User: An exposed tryptophan sits on a helix of this cyanobacterial YlxR domain-containing protein, amid charged side chains. What does an antibody Fv need to recognize that surface?

The target sequence is: MKTNYRRCLSCRRIAPKSEFLRIIRVHPSKTIQLDQGMGRSAYVCPCASCLKTAQHKNRLGRALKVKIPDDIYDQLWERVKNVS

The starting Fv is: VH: DVQLQESGPSLVKPSQTLSLTCSVTGDSVTRDKWSWIRKFPGNRLEYMGFVDDSGNTLYNPSLKSRISITRDTSKNQYYLDLNSVTTEDTATYYCANTIRGYWGQGTLVTVSA VL: DIVLTQSPATLSVTPGNSVSLSCRASQSIEGQLHWYQQKSHESPRLLIKYDFRLSSGIPSRFSGSGSGTDFTLSINSVETEDFGMYFCQQKYTNIETFGGGTKLEIK

Computed backbone of the complex, before any changes:
């Protein structure tokens, strides 16, 4: 995989990492945040279908090996609103 | 435990400015989007606008340039100003964070001569 | 503007029976439909987030379903405290819109 490319957790699409939502379990605190931070990361396409898949099957929690706060899902859903 | 509470006058005369305050406890007005929503007689709800975490605002075009939403982060409050009111602005006004599902109790504002 | 059309306007039900309330959007809103309950003289209570997610503290007899333009709120075994107004809300656009509501009343 190219240096700046990542794979969507839900649909497995490979694209430049800037095209994804990034969710980080921050090292060492293990708190969950979006966009920036050092730690274990997961990437999801910014679309409703991929976000539903990441949430319904707990793929995000399993990928990060931590319980994902409901607040994080609220923030993610705000990111997939119609931007136009 | 988050609470939102509206305060301001219950009666405003036509052509005046309607000014309301939302006091927030248990969360910060610098996080997310903080909104004003009103409910007209007959149960129609109208989203008036918000102030976001960066202090940017967005207003319902139906209110044109009559609306202003501002905040005071030191008091953890945000405000509604609605200029040039008419009797058609009579409604119950709510402050709300619809991302989290937080709503104030609502305050009835009557616009009457 | 995205128009949300709720039906029926009034729904009469005997406690213990189940009901479904409809919300139809004028265009696809891709997972951005919330459901609220509002009783007289109370603030709205968020029941369902993002089409199907049960909000914290809401009994499991409430459920949301549907997608795209057609959405349903289901209440299994209606209880007496469930009577009141129900409305849907879209968050697809930054200026949100609301449905006209369905009044749930005792039969």
């Amino acid at each position: 995989m190219k240096t700046n490319y990542r794979r969507c957790l839900s649909c497995r699409r490979i694209a430049p990492k800037s095209e994804f939502l990034r969710i980080i379990r921050v090292h060492p605190s293990k708190t969950i945040q979006l966009d920036q931070g050092m730690g274990r990361s997961a990437y999801v396409c910014p679309c409703a279908s991929c976000l539903k898949t990441a949430q319904h099957k707990n793929r995000l929690g399993r990928a990060l090996k931590v319980k994902i706060p409901d607040d994080i899902y609220d923030q993610l859903w705000e990111r997939v609103k119609n931007v136009s | 435990d988050v609470q939102l509470q509206e305060s301001g006058p219950s009666l405003v005369k036509p052509s005046q400015t309607l000014s309301l305050t939302c006091s927030v406890t248990g969360d910060s007005v610098t996080r997310d989007k903080w909104s004003w929503i009103r409910k007209f007689p007959g149960n129609r709800l109208e989203y008036m606008g918000f102030v976001d975490d960066s202090g940017n605002t967005l207003y319902n075009p139906s209110l044109k340039s009559r609306i202003s939403i501002t905040r005071d982060t030191s008091k953890n409050q945000y405000y509604l100003d609605l200029n040039s009111v008419t009797t058609e602005d009579t409604a119950t006004y709510y402050c709300a964070n619809t991302i989290r599902g937080y709503w104030g109790q609502g305050t009835l504002v009557t616009v009457s001569a | 503007d995205i128009v949300l059309t709720q039906s029926p306007a009034t729904l009469s039900v005997t406690p213990g029976n189940s009901v479904s309330l409809s919300c139809r959007a004028s265009q696809s809103i891709e997972g951005q439909l919330h459901w609220y309950q509002q009783k007289s003289h109370e603030s709205p209570r968020l029941l369902i987030k993002y089409d199907f997610r049960l909000s914290s503290g809401i009994p499991s007899r409430f459920s949301g379903s549907g997608s795209g333009t057609d959405f349903t709120l289901s209440i299994n075994s209606v209880e007496t405290e469930d009577f009141g107004m129900y409305f849907c809300q879209q968050k697809y656009t930054n200026i949100e819109t609301f449905g006209g509501g369905t009044k749930l009343e005792i039969k």

Model: All structures and outcomes here are computed predictions, untested by experiment. H: and L: mark the antibody's heavy and light chains, numbered sequentially, and unprefixed residues are the target's. The tryptophan is Trp77, with acidic Asp70, Asp71, Asp74 and Glu78 nearby. Each step builds on the current lead, initially the starting Fv.

User: What does H:Arg100 to Lys do in CDR-H3?

Model: It is predicted to be tolerated, and the lead stays. Arginine forms a salt bridge with Asp71, which the shorter lysine only grazes, so that bridge seems dispensable here.

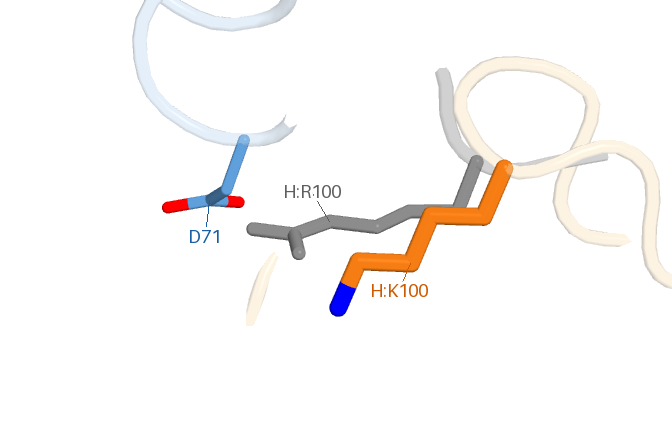
H:Arg100 to Lys near Asp71, with the old side chain gray, the new one orange and target residues blue. Throughout, dashed lines are the polar contacts of just the one model drawn; only those that persist from model to model count as bonds in the text.

User: And L:Gln32 to Phe with L:Tyr50 to Phe?

Model: The pair ranks about the same and is not kept. In CDR-L1, L:Phe32 trades a hydrogen bond to the Trp77 backbone for packing against Trp77, Val80 and Lys81. In CDR-L2, L:Phe50 rests on Trp77 as tyrosine does. L:Phe52 gains contact with Gln55, while L:Tyr92 loses its backbone bond to Asn82, so gains and losses may cancel.

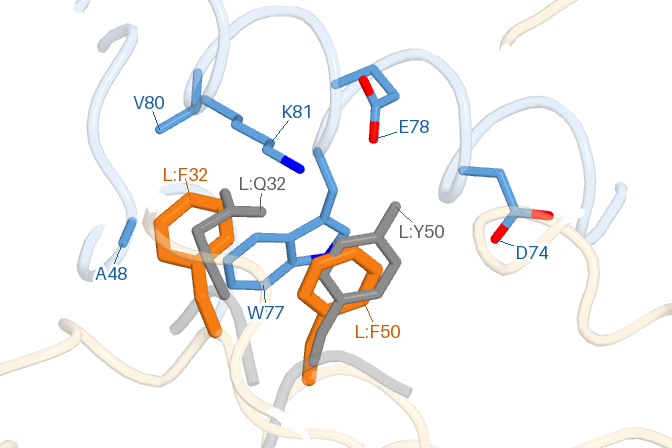
L:Gln32 to Phe and L:Tyr50 to Phe around Trp77, Val80 and Lys81.

User: How about H:Lys33 to Tyr, L:Glu30 to Ile and L:Gln32 to Asp?

Model: The modelled interaction gets much weaker, with no reliable placement of the Fv. In the lead, H:Lys33 of CDR-H1 pairs with Glu78, L:Gln32 bonds to the Trp77 backbone, and L:Glu30 skims Ala48 and Trp77. Tyrosine cannot form that salt bridge and aspartate cannot donate that hydrogen bond, though neither can be blamed individually.

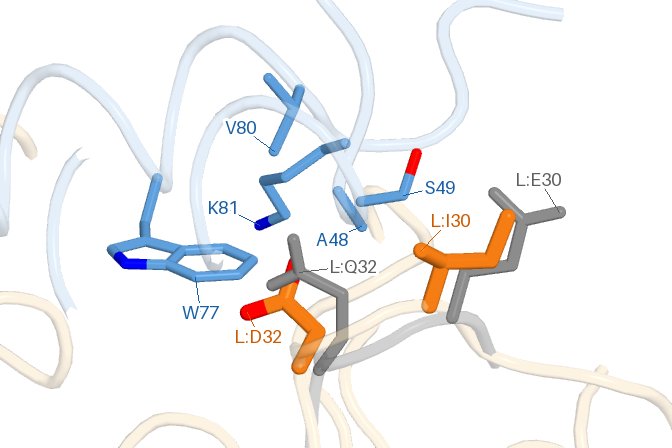
L:Glu30 to Ile and L:Gln32 to Asp near Ala48 and Trp77, overlaid on the lead's pose.

User: What about H:Lys33 to Pro alone?

Model: It ranks worse, and the pose becomes uncertain. The lysine's attraction to Glu78 probably outweighs its uncomfortable closeness to Lys81, although proline may also distort the loop.

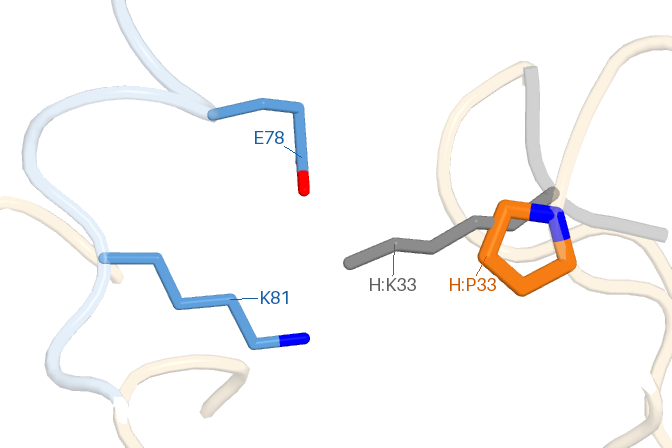
H:Lys33 to Pro beside Glu78 and Lys81.

User: What happens with L:Asp51 to Gly in CDR-L2?

Model: It is predicted to boost binding greatly and becomes the current lead. The salt bridge to Lys52 disappears, and glycine makes no lasting contact. Elsewhere, L:Gln32 switches from hydrogen bonding to packing against Trp77, L:Phe52 reaches Gln55, L:Thr93 makes a backbone hydrogen bond with Lys81, and H:Lys33 no longer sits close to Lys81. Glycine's small size or flexibility may let the loops settle better.

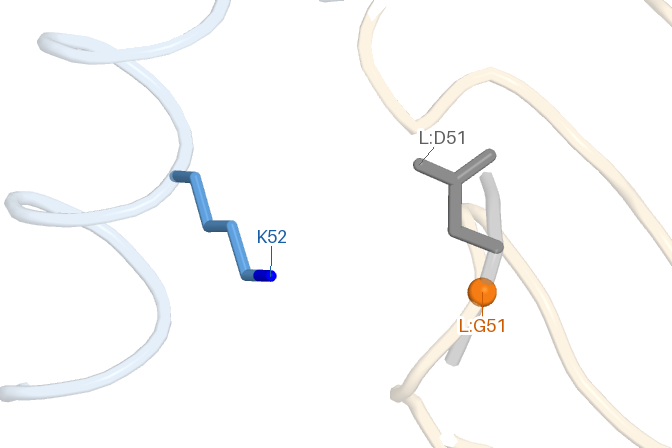
L:Asp51 to Gly near Lys52.

User: What do L:Lys49 to Glu, L:Tyr50 to Val and L:Lys91 to Ala do?

Model: Together they are predicted to be severely damaging, leaving no dependable pose. The framework residue L:Lys49 pairs with Asp74, which glutamate would likely repel. Valine lacks both the hydroxyl that L:Tyr50 offers Asp74 and the ring it lays against Trp77. L:Lys91 in CDR-L3 has a backbone hydrogen bond with Lys81, despite their like charges. The three effects cannot be separated.

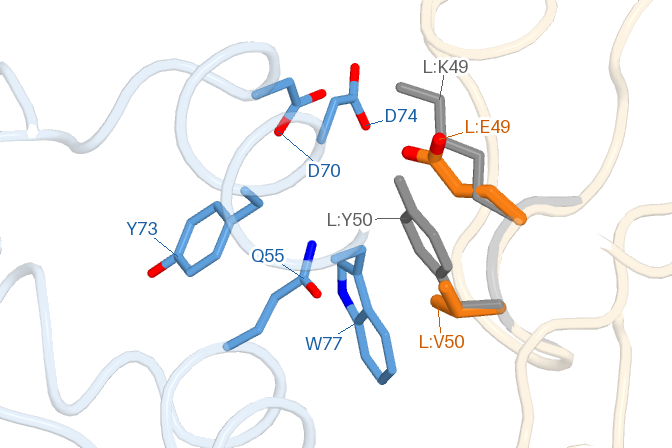
L:Tyr50 to Val and L:Lys49 to Glu near Asp74 and Trp77, overlaid on the lead's pose.

User: And L:Gly31 to Leu, L:Gln32 to Tyr and L:Arg53 to Gln?

Model: The modelled interaction gets stronger, and all three carry forward. Where glycine offers no contact, L:Leu31 nestles against Ala48, Lys52 and Trp77. L:Tyr32 lies against Trp77 and Lys81 and hydrogen bonds to their backbones. L:Gln53 exchanges a salt bridge with Asp70 for a hydrogen bond and packing with Gln55. L:Phe52 also reaches Trp77, while L:Tyr50 and L:Tyr92 lose their bonds to Asp74 and Asn82, respectively. Enclosing the tryptophan plausibly helps, but credit belongs to the set.

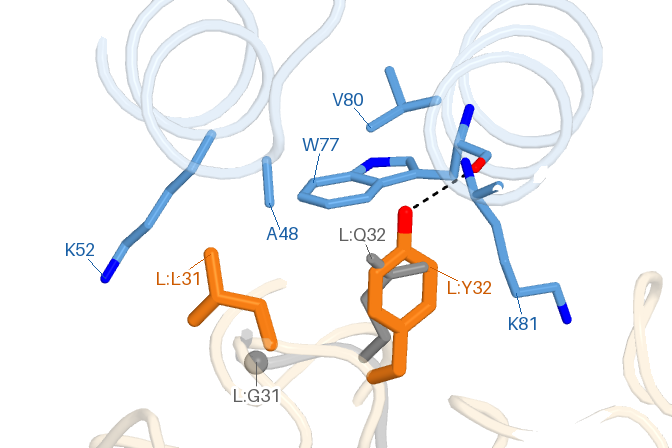
L:Gln32 to Tyr and L:Gly31 to Leu around Ala48, Lys52, Trp77 and Lys81.

User: How do H:Ile99 to His, L:Tyr32 to Met and L:Tyr50 to Ile fare?

Model: They rank far worse, and the Fv has no trustworthy position. Both tyrosine rings beside Trp77 are gone, along with the hydrogen-bonding hydroxyl of L:Tyr32. A more polar residue also replaces H:Ile99, which leans on Asp74 and Glu78. Lost aromatic packing is a plausible cause, though not an isolated one.

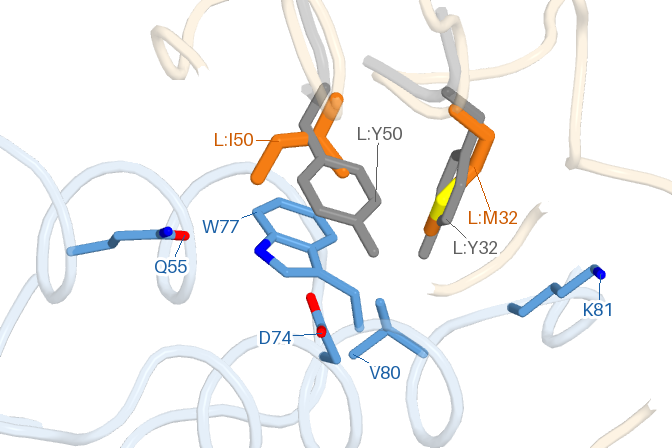
L:Tyr32 to Met and L:Tyr50 to Ile near Trp77 and Lys81.

User: What about H:Asp32 to Gly with L:Glu30 to Leu?

Model: Predicted binding is essentially unchanged, so the lead stands. Neither residue at H:32 holds onto the target, and L:Leu30 merely brushes Ala48, like the glutamate, plus Ser84. L:Tyr50 regains its bond to Asp74, while H:Arg31 loses a salt bridge with Asp71.

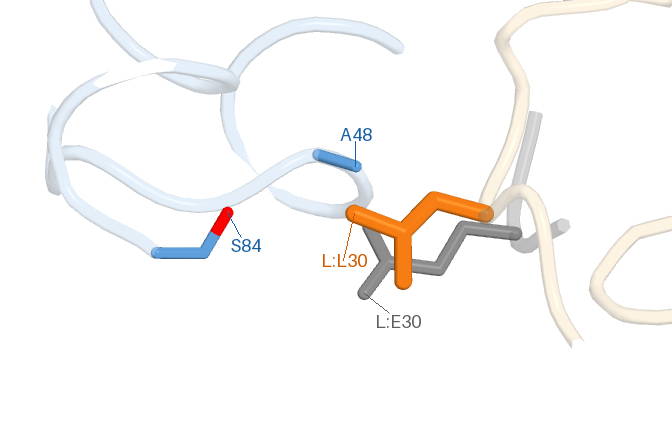
L:Glu30 to Leu near Ala48 and Ser84.

User: And H:Arg100 to Lys, L:Tyr32 to Gln and L:Gln53 to Arg?

Model: These are predicted to diminish binding sharply. H:Lys100 gives up arginine's salt bridges with Asp71 and Asp74, and H:Arg31 also lets go of Asp71. L:Gln32 keeps only packing against Lys81, losing Trp77 and the backbone bonds. L:Arg53 loses the hydrogen bond to Gln55 but pairs with Asp70 and Asp74, and L:Lys49 reaches Asp70. These new salt bridges apparently cannot make up for the losses.

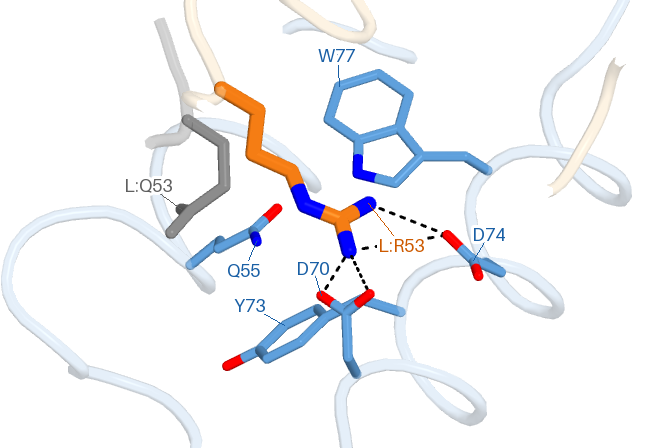
L:Gln53 to Arg near Gln55, Asp70 and Asp74.

User: What comes of L:Gln53 to Lys with L:Lys91 to Ser?

Model: The pair is predicted to be advantageous and becomes the current lead. L:Lys53 loses the hydrogen bond to Gln55 and hardly meets it, while L:Ser91 preserves the backbone bond with Lys81. No new contact explains the gain. Removing a positive charge near Lys81, or adding one toward the acidic patch, might contribute.

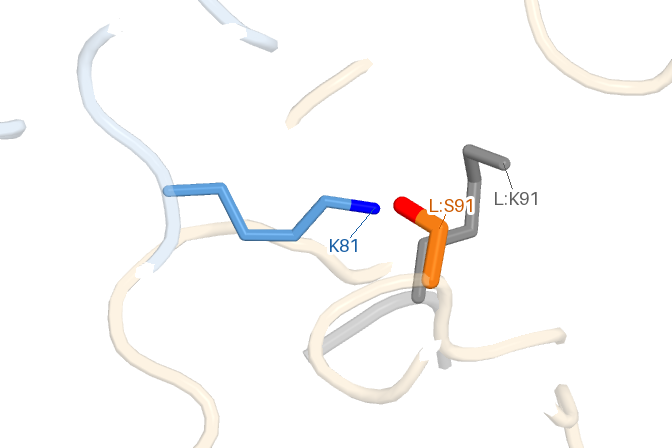
L:Lys91 to Ser beside Lys81.

User: How about H:Arg31 to Ser, L:Glu30 to Leu and L:Ser55 to Leu?

Model: This combination ranks far worse, without a credible pose. Serine cannot reproduce the salt bridge from H:Arg31 in CDR-H1 to Asp71. The other sites offer little in the lead: L:Glu30 skims Ala48 and Ser84, and L:Ser55 makes no persistent contact.

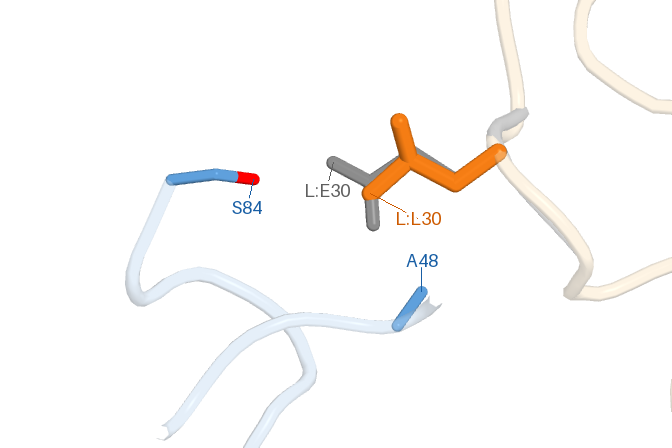
L:Glu30 to Leu near Ala48 and Ser84, overlaid on the lead's pose.

User: And just H:Arg31 to Ser with L:Glu30 to Leu?

Model: Again the modelled interaction gets much weaker, and the pose is unresolved, so the drop does not require L:Leu55. Since L:Leu30 is tolerated in an earlier pairing, suspicion falls on losing H:Arg31. However, that earlier variant loses the same Asp71 bridge without harm, so the arginine's overall charge may matter, or the mutations may interact.

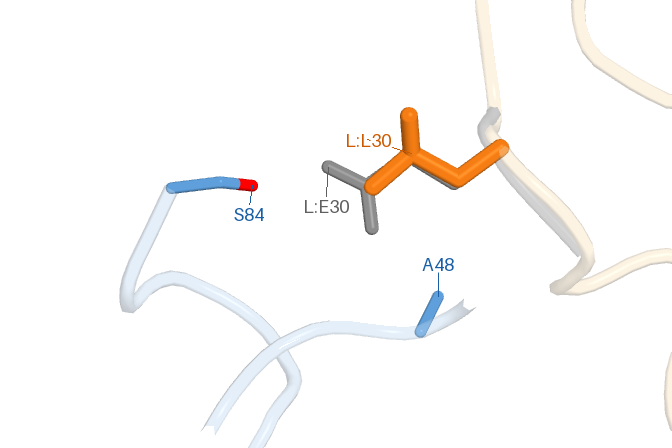
L:Glu30 to Leu beside Ala48 and Ser84, placed on the lead's pose.

User: What does H:Asn56 to Gly do in CDR-H2?

Model: It ranks level with the lead and is not adopted. Neither residue engages the target.

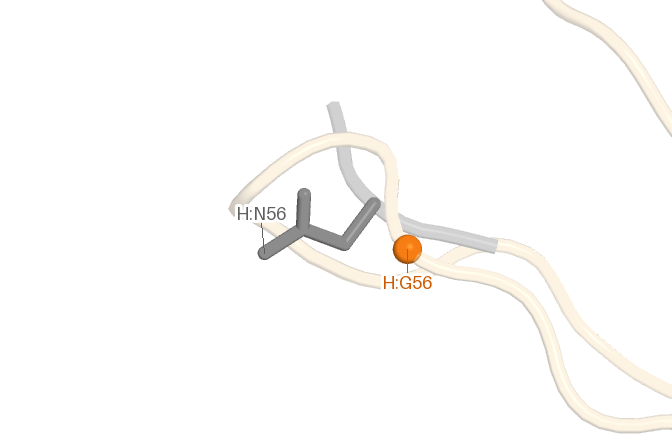
H:Asn56 to Gly, with no target residue close enough to draw.

User: And L:Ser55 to Leu alone?

Model: It is predicted to be tolerated, with no gain, so the lead stays. Like serine, leucine at this CDR-L2 position finds no stable partner on the target.

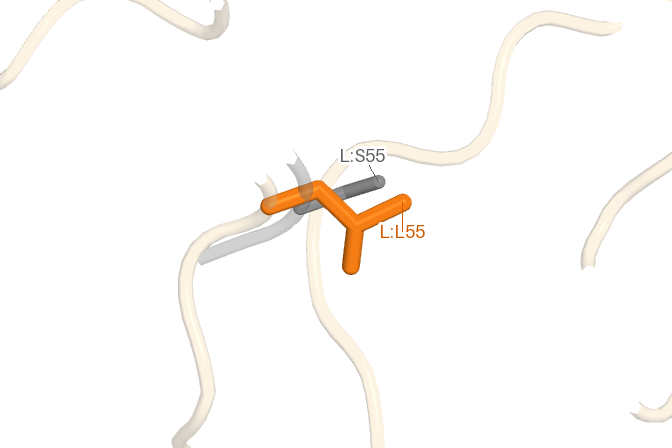
L:Ser55 to Leu, with no target residue near enough to show.

User: Which design ranks best overall, and what does this target want?

Model: The best carries L:Gly31 to Leu, L:Gln32 to Tyr, L:Asp51 to Gly, L:Arg53 to Lys and L:Lys91 to Ser. It ranks far better than the start, with a confidently predicted interface.

Its sequence is: VH: DVQLQESGPSLVKPSQTLSLTCSVTGDSVTRDKWSWIRKFPGNRLEYMGFVDDSGNTLYNPSLKSRISITRDTSKNQYYLDLNSVTTEDTATYYCANTIRGYWGQGTLVTVSA VL: DIVLTQSPATLSVTPGNSVSLSCRASQSIELYLHWYQQKSHESPRLLIKYGFKLSSGIPSRFSGSGSGTDFTLSINSVETEDFGMYFCQQSYTNIETFGGGTKLEIK

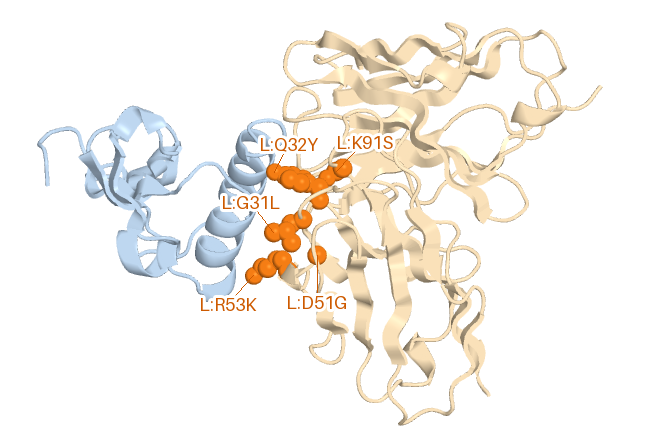
The final complex, with the target pale blue, the binder pale orange and side chains that differ from the start as orange spheres.

The predictions favor surrounding Trp77 with nonpolar and aromatic side chains: L:Leu31, L:Tyr32, L:Tyr50 and L:Phe52, with the tyrosines also hydrogen bonding to the target's backbone and Asp74. Glycine suits L:51, the only gain traced to a single mutation, and a small neutral serine fits L:91 beside Lys81.

Along the acidic stretch, they favor positive partners: H:Arg31 and H:Arg100 for Asp71, L:Lys49 for Asp74 and H:Lys33 for Glu78, with nonpolar H:Ile99 against Asp74 and Glu78. They disfavor proline at H:33 and combinations that strip away the tyrosine rings or remove or reverse those charges. Adding salt bridges does not by itself ensure better predicted binding, and the mutations tried away from the interface, at H:56 and L:55, bring nothing.